Biochemist: The target is UPF0102 protein COA74_10475, from a Gammaproteobacteria bacterium.

Target sequence: MKVTSIELGREAETFAAKMLMDNGLHLIEKNVNFRVGELDLIMKDKDSLVFVEVKRRKQNKFGGALESITAVKKKRLTRAALAYLQRKKLMDKVACRFDLVAVTDTNGQLTAQWIKNIF

Starting minibinder: MSRPERSKLKLFLLIIYYDNTDPKIKYRKLLKILRQYLDEDNPIVKYVKAHKDLTKSEEMKRFFKAFMKFLDREFEEEEAEEERQ

The two are predicted to dock like this:
Amino acid sequence: MKVTSIELGREAETFAAKMLMDNGLHLIEKNVNFRVGELDLIMKDKDSLVFVEVKRRKQNKFGGALESITAVKKKRLTRAALAYLQRKKLMDKVACRFDLVAVTDTNGQLTAQWIKNIF
Amino acid sequence: MSRPERSKLKLFLLIIYYDNTDPKIKYRKLLKILRQYLDEDNPIVKYVKAHKDLTKSEEMKRFFKAFMKFLDREFEEEEAEEERQ
Repeated sequence: MKVTSIELGREAETFAAKMLMDNGLHLIEKNVNFRVGELDLIMKDKDSLVFVEVKRRKQNKFGGALESITAVKKKRLTRAALAYLQRKKLMDKVACRFDLVAVTDTNGQLTAQWIKNIF
Repeated sequence: MSRPERSKLKLFLLIIYYDNTDPKIKYRKLLKILRQYLDEDNPIVKYVKAHKDLTKSEEMKRFFKAFMKFLDREFEEEEAEEERQ
């Protein structure tokens, strides 16, 4: 049975969310879309909203998952986060940050690297 | 400035920096947003007003990276103090 790239992305997001929850964060929403950009996971860490980008990789050849986030992607993430805060009426009411979870698939076994405050 | 206000400032700074706009327009927007959060006598506002070389892409890039690190450091110090109390 073949697994589509969409199914692989959702699997990675589910894995990342579970790992973050095991570390004390709370899941707020998944896969929130705006015209200006998309947000993979929105988590709560104490008083902070955490916008989490999930990146699936087949094998961790580099420690550079953070370096692969392009300027275009940073722009889209930032605009999507702002749109989210406006929609929820949270502007100036909550602190927020952006985190990355790199999910590596090694022969069907998933592992995650969590990098906080990526920009 | 509160943590939520710093987060909002960071978001606007990121938008200004990563927009595909003329560096002179970025400079004007940078100064405008700083004035919303900081007093005119604040050293950062004074610095930006005095440095028209920030209308050049490389100077803006260096300033932006240094300022984002400064804001991140301020967040970390406040969290450490709160945990000690």

All the structures and outcomes here are model predictions, and none has been tested experimentally.

In the binder's first helix, Arg3 only grazes the target's Ser48 and Ala95. Is Arg3Val predicted to bind more tightly or more loosely?

Structural biologist: More loosely. Valine rests against Ala95, but the binder's Asp19 loses its salt bridge to the target's Lys75. That distant loss may contribute. The starting design remains the parent sequence.

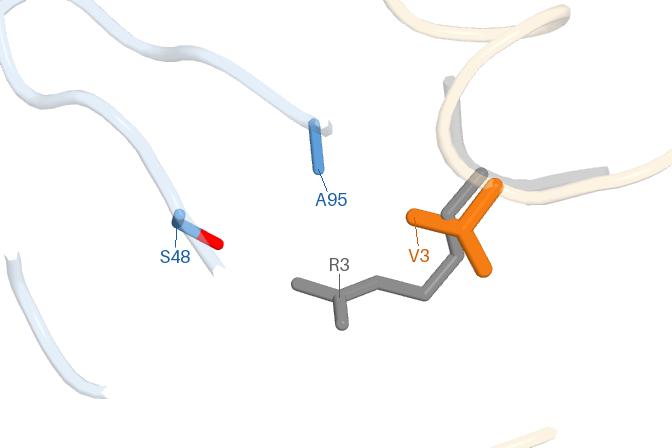
Arg3Val near the target's Ser48 and Ala95, with the old side chain in gray, the new one in orange and target residues in blue. Only one of the repeated predictions is pictured each time, with dashes for its possible hydrogen bonds; the description keeps to bonds found in a majority of the models.

Biochemist: The binder's Lys10 hydrogen-bonds to the backbone of the target's Phe119, while Glu83, in the fourth helix, brushes the target's Lys46. Would Lys10Glu with Glu83Ser strengthen the modelled grip?

Structural biologist: No, it weakens greatly, and no reliable complex emerges. Glutamate cannot donate a hydrogen bond as lysine does, but either edit could be responsible.

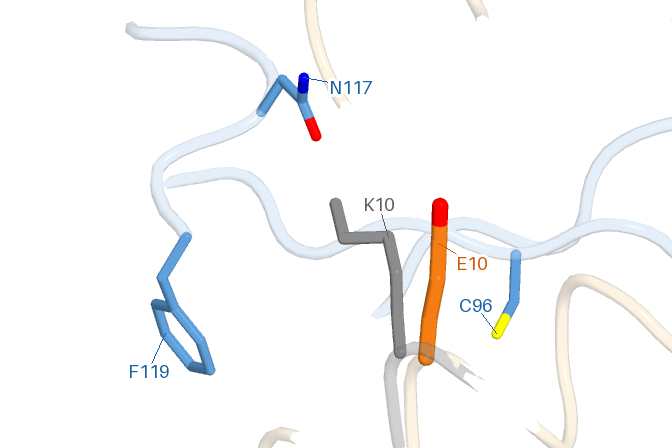
Lys10Glu, laid onto the parent's pose, near the target's Cys96, Asn117 and Phe119.

Biochemist: The binder's Glu5 lightly touches the target's Asp92, and its loop residue Asn20 does the same with Lys75. Is Glu5Pro with Asn20Asp a poorer predicted binder?

Structural biologist: Yes, far poorer, with no dependable placement on the target. Proline lacks a backbone NH and could disturb the first helix, though the two effects aren't separated.

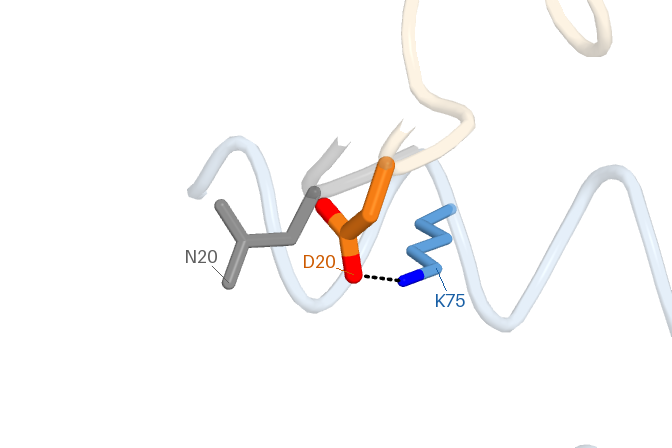
Asn20Asp beside the target's Lys75.

Biochemist: The binder's Ser7 lies against the target's Ala95 and hydrogen-bonds to the backbone of Cys96. Does Ser7Ala bind more tightly or more loosely in the model?

Structural biologist: Much more loosely, and the pose becomes uncertain. Only a hydroxyl is removed, which suggests that its bond to the target's strand anchors the helix.

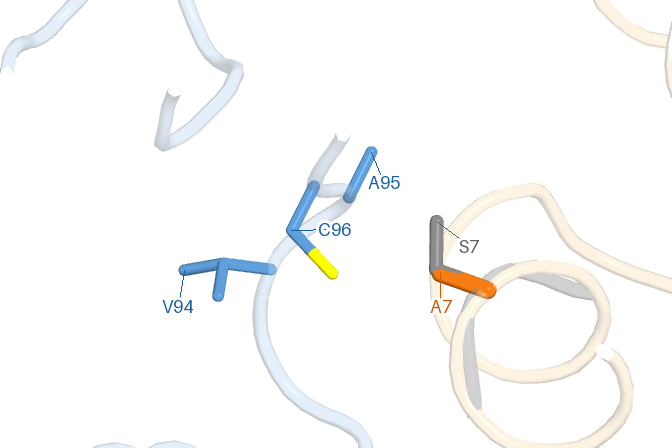
Ser7Ala near the target's Val94, Ala95 and Cys96.

Biochemist: The binder's Pro4 sits against the target's Asp92, Lys93 and Val94. Would Pro4Ser together with Ser7Ala strengthen the predicted grip?

Structural biologist: No, it is far weaker, again without a trustworthy pose. Ser7Ala does that alone, so we learn only that serine at position 4 doesn't rescue it.

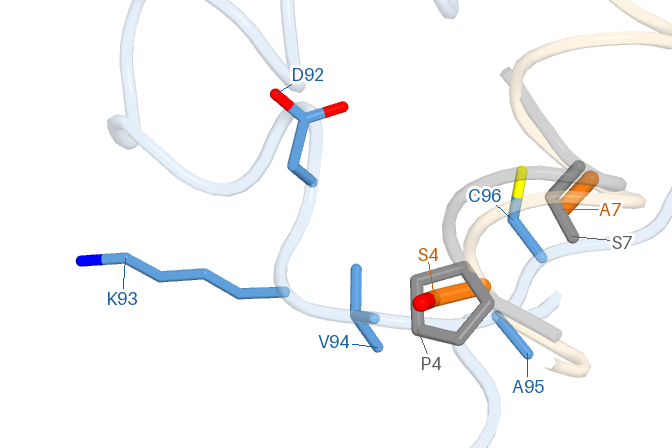
Pro4Ser and Ser7Ala along the target's Asp92 to Cys96.

Biochemist: The binder's Lys8 contacts the target's Met91 and Asp92, forming a salt bridge with the latter. Is Lys8Asn expected to be a poorer binder?

Structural biologist: No, a better one. Asparagine keeps both contacts and hydrogen-bonds to Asp92, while the binder's Leu11 trades the target's Cys96 for Ala81 and Leu82. A short amide may seat the helix better than a long, flexible lysine. This becomes the parent sequence.

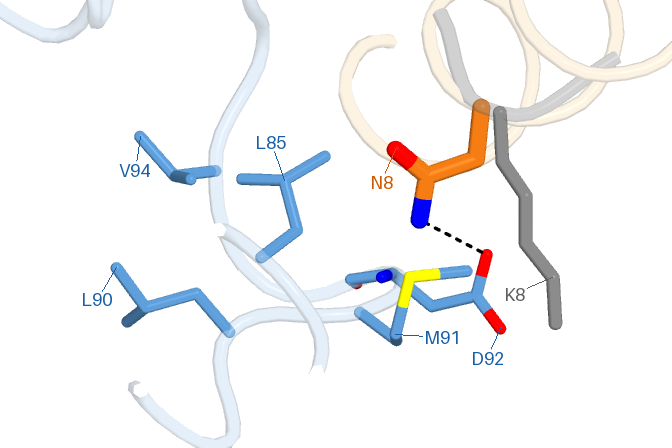
Lys8Asn near the target's Met91, Asp92 and Val94.

Biochemist: The binder's Glu5 now rests on the target's Asp92, and Ile15 on Thr78, Arg79 and Leu82. With Glu5Gln and Ile15Val, is predicted binding tighter or looser?

Structural biologist: Tighter, and both edits carry forward. Each new residue keeps the same partners, although the binder's Asn8 loses its packing against Asp92. Glutamine may relieve repulsion between two acids, and valine may fit the target's helix more comfortably, but neither can claim the gain alone.

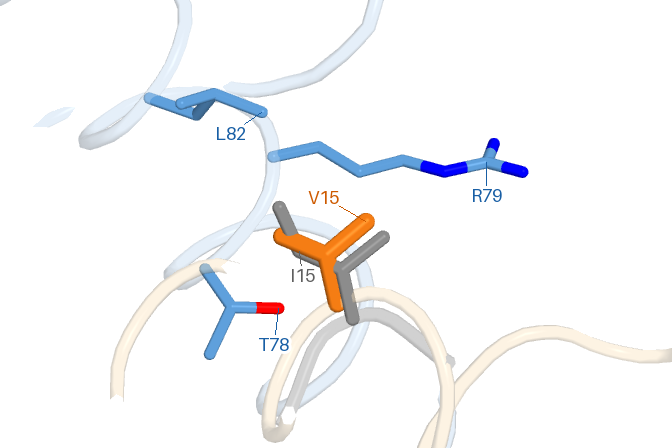
Ile15Val facing the target's Thr78, Arg79 and Leu82.

Biochemist: Asp53, in a binder loop, has no stable contact with the target. Would Asp53Gly strengthen the computed grip?

Structural biologist: No, it stays roughly where it was. Glycine makes no lasting contact either, and the parent sequence is unchanged.

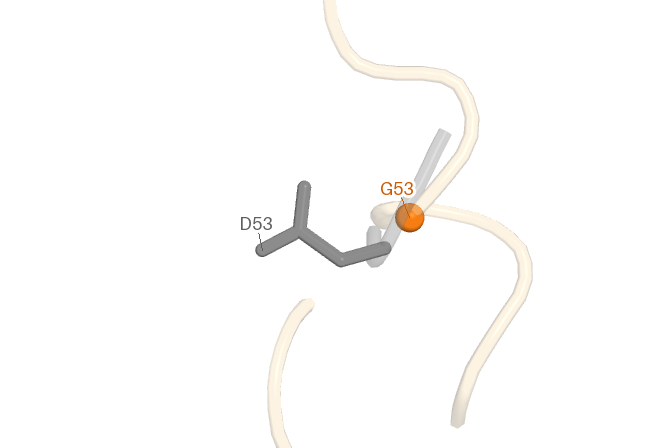
Asp53Gly, with no target residue close enough to draw.

Biochemist: The binder's Pro4 still meets the target's Asp92 to Val94, and Val15 meets Thr78, Arg79 and Leu82. Is Pro4Asn with Val15Leu a poorer binder in the prediction?

Structural biologist: Yes, much poorer. Asparagine gains hydrogen bonds to the backbone of the target's Lys93 and Ala95 but leaves Asp92, and leucine retains only Arg79. Position 15 may need the beta-branched shape that isoleucine and valine share, though the asparagine could also be at fault.

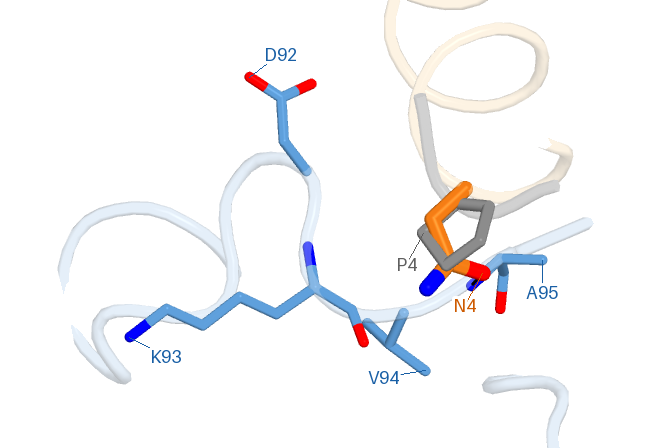
Pro4Asn beside the target's Asp92, Lys93, Val94 and Ala95.

Biochemist: Val45 and Glu82, in the binder's third and fourth helices, make no consistent target contacts. Is Val45Ile with Glu82Asp modelled to bind more tightly or more loosely?

Structural biologist: Neither; it binds about as well. Both edits are conservative and stay off the interface, and neither is kept.

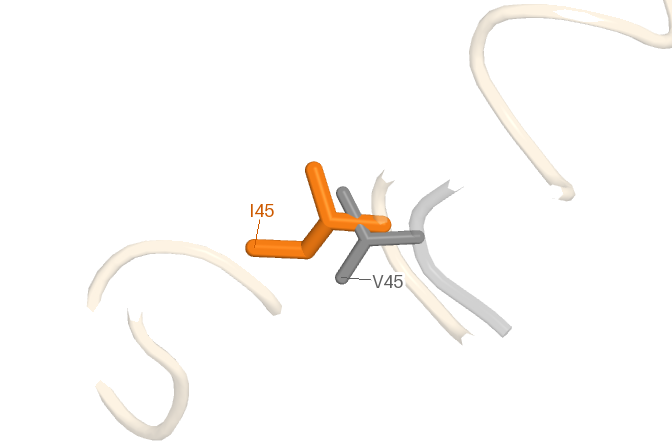
Val45Ile, with no target residue within drawing range.

Biochemist: The binder's Glu74, in the fourth helix, also lacks a steady target contact, like Asp53. Would Asp53Gly with Glu74Leu strengthen the predicted grip?

Structural biologist: Yes, and both join the parent sequence. Neither new residue engages the target, and the binder's Lys10 even loses its bond to the target's Phe119, so the contacts don't explain the gain. Since Asp53Gly alone changes little, Glu74Leu probably matters, by itself or with the glycine.

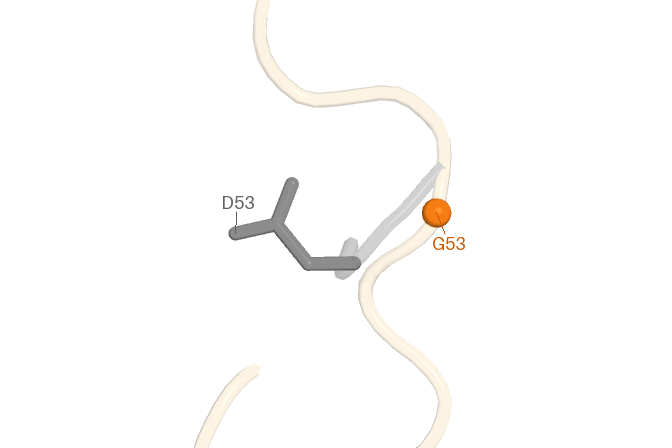
Asp53Gly, with the old binder laid onto the new pose and no target residue close enough to draw.

Biochemist: The binder's Asn8 touches the target's Met91 and hydrogen-bonds to the backbone of Asp92 and Val94. Its Asp19 forms salt bridges with the target's Lys75 and Arg79. Is Asn8Lys with Asp19Glu a poorer predicted binder?

Structural biologist: Yes, by a wide margin. Lysine recovers the Asp92 salt bridge but gives up the backbone bonds, and glutamate scarcely contacts Lys75 or Arg79. The binder's Phe12 also leaves Met91. Both longer side chains may be poorly placed, which for lysine agrees with the earlier single edit.

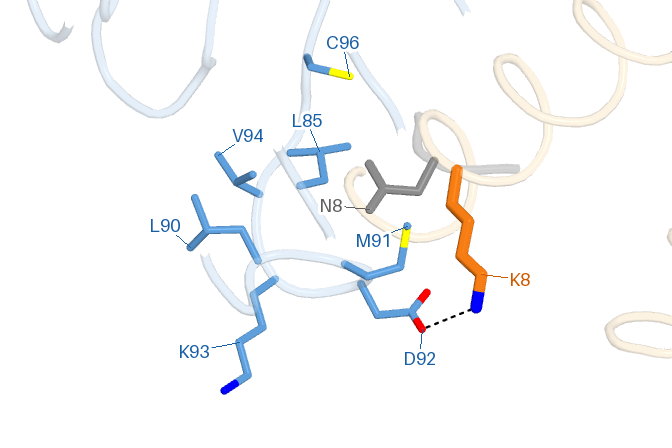
Asn8Lys near the target's Met91, Asp92 and Val94.

Biochemist: The binder's Arg3 now hydrogen-bonds to the target's Ser48 and lies against Ala95, while Pro4 covers Asp92 to Val94. Should Arg3Glu with Pro4Phe bind more tightly or more loosely, according to the model?

Structural biologist: More loosely. Glutamate loses the Ser48 bond and only skims Ala95. Phenylalanine keeps proline's partners and adds Ala95, yet that doesn't produce a net gain. Losing arginine is a plausible cause, given Arg3Val, but the ring's bulk may also count.

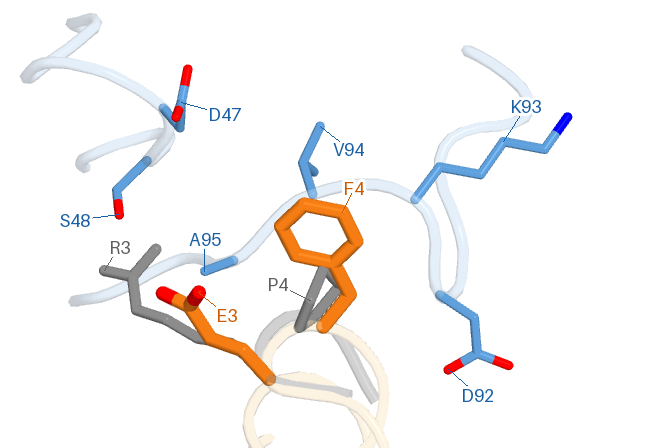
Arg3Glu and Pro4Phe near the target's Ser48 and Asp92 to Ala95.

Biochemist: The binder's Leu11 nestles among the target's Thr78, Ala81, Leu82 and Phe98, and Leu14 touches Thr78 and Phe119. Would Leu11Asn with Leu14Tyr strengthen the modelled grip?

Structural biologist: No, it weakens sharply, leaving no credible pose. An amide is probably costly to bury in that greasy patch, and tyrosine may be too large beside it.

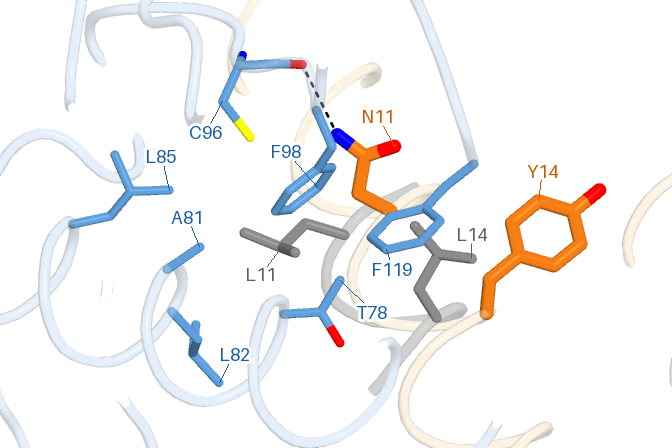
Leu11Asn and Leu14Tyr among the target's Thr78, Ala81, Leu82, Phe98 and Phe119.

Biochemist: Take just the binder's Leu14, between the target's Thr78 and Phe119. Is Leu14Phe expected to be a poorer binder?

Structural biologist: Yes, far poorer. The ring keeps Phe119 but loses Thr78. The binder's Tyr18 also loses Phe119, and its Leu11 shifts from the target's Ala81 toward Cys96. Being hydrophobic seems insufficient here, since a rigid ring apparently disturbs its neighbours' fit.

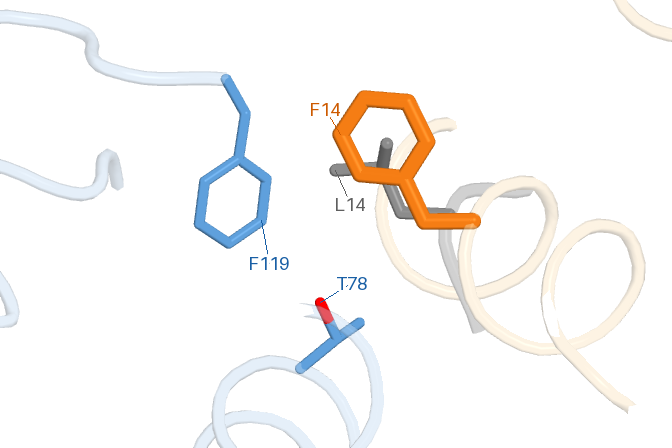
Leu14Phe with the target's Thr78 and Phe119.

Biochemist: The binder's Pro4 lies on the target's Asp92 to Val94, Asn20 grazes the target's Lys75, and Phe63, in the fourth helix, has no regular target contact. Is Pro4Ala with Asn20Asp and Phe63Glu predicted to bind more tightly or more loosely?

Structural biologist: More tightly, and all three enter the parent sequence. Alanine preserves proline's contacts, aspartate forms a salt bridge with Lys75, and Glu63 stays off the interface. The charge pair is an attractive explanation, though it isn't isolated. It also makes proline the likelier culprit in the earlier Glu5Pro and Asn20Asp design.

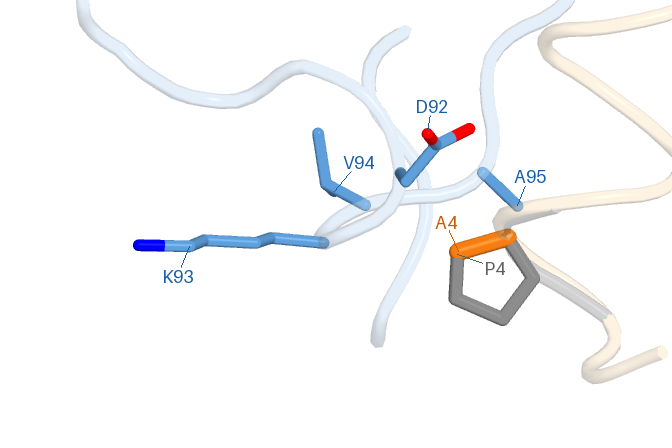
Pro4Ala against the target's Asp92, Lys93, Val94 and Ala95.

Biochemist: The binder's Ser7 touches the target's Ala95 and bonds to the Cys96 backbone, and Leu11 contacts Thr78, Ala81, Leu82 and Phe98. Would Ser7Phe with Leu11Asp strengthen the computed grip?

Structural biologist: No, it is far weaker, and the model finds no convincing arrangement. One edit replaces the hydroxyl with a bulky ring, and the other puts a charge into a hydrophobic site. Either could be enough.

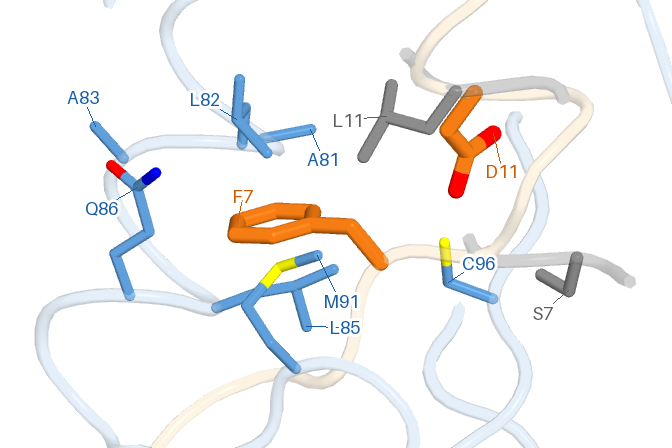
Ser7Phe and Leu11Asp, laid onto the parent's pose, near the target's Ala81, Leu82, Leu85 and Cys96.

Biochemist: The binder's Asn42, in a loop, and Arg73, in the fourth helix, have no persistent target contacts. Is Asn42Tyr with Arg73Lys a poorer predicted binder?

Structural biologist: Yes, much poorer. Neither replacement engages the target, so the contacts offer no explanation. An effect on the binder's own fold is possible.

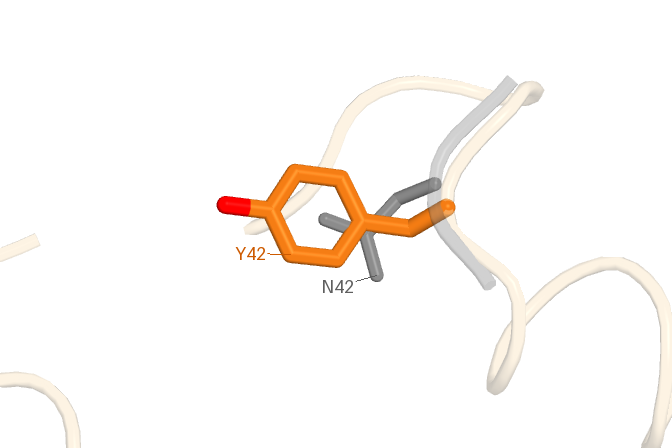
Asn42Tyr, with no target residue near enough to show.

Biochemist: Which design is best overall?

Structural biologist: The one carrying Pro4Ala, Glu5Gln, Lys8Asn, Ile15Val, Asn20Asp, Asp53Gly, Phe63Glu and Glu74Leu. It is predicted to bind far better than the starting design, with a confidently modelled interface.

Its sequence is: MSRAQRSNLKLFLLVIYYDDTDPKIKYRKLLKILRQYLDEDNPIVKYVKAHKGLTKSEEMKREFKAFMKFLDRLFEEEEAEEERQ

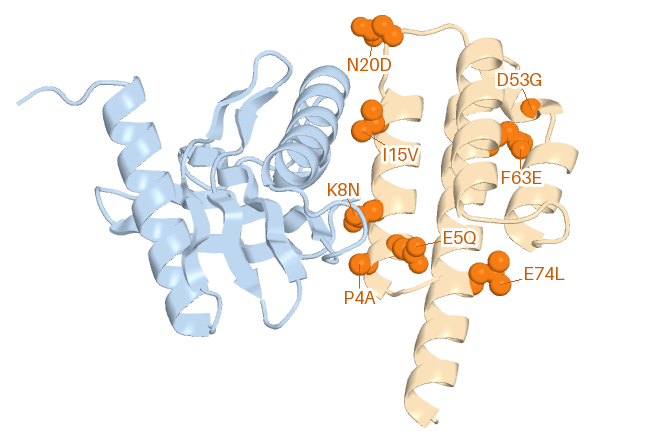
The whole final complex, with the target in pale blue, the binder in pale orange and side chains that differ from the start as orange spheres.

Biochemist: What does this target want from a binder?

Structural biologist: The predictions favor one helix doing most of the work, with a closely fitted hydrophobic face. The binder's Leu11, Phe12, Leu14 and Val15 cover the target's Thr78, Ala81, Leu82, Met91, Phe98 and Phe119, and its Tyr18 extends over Lys74, Lys75 and Phe119. Leucine suits positions 11 and 14, and a beta-branched residue appears to suit 15.

Near the start of that helix, they favor short polar side chains that reach the target's backbone: Ser7 to Cys96, and Asn8 to Asp92 and Val94. The best design also has arginine at 3, a small residue at 4 and neutral glutamine at 5, while Tyr37, from its second helix, hydrogen-bonds to the target's Asp92. Just past the first helix, a short acid, here Asp20, pairs with the target's Lys75.

The predictions argue against removing the hydroxyl at binder position 7, restoring lysine at 8, replacing Arg3 or putting a ring at 14. On evidence from combined edits only, they also discourage proline at 5, glutamate at 10 or 19, polar or charged residues at 11 and leucine at 15. Positions away from the interface deserve care too, since edits there can move predicted binding in either direction.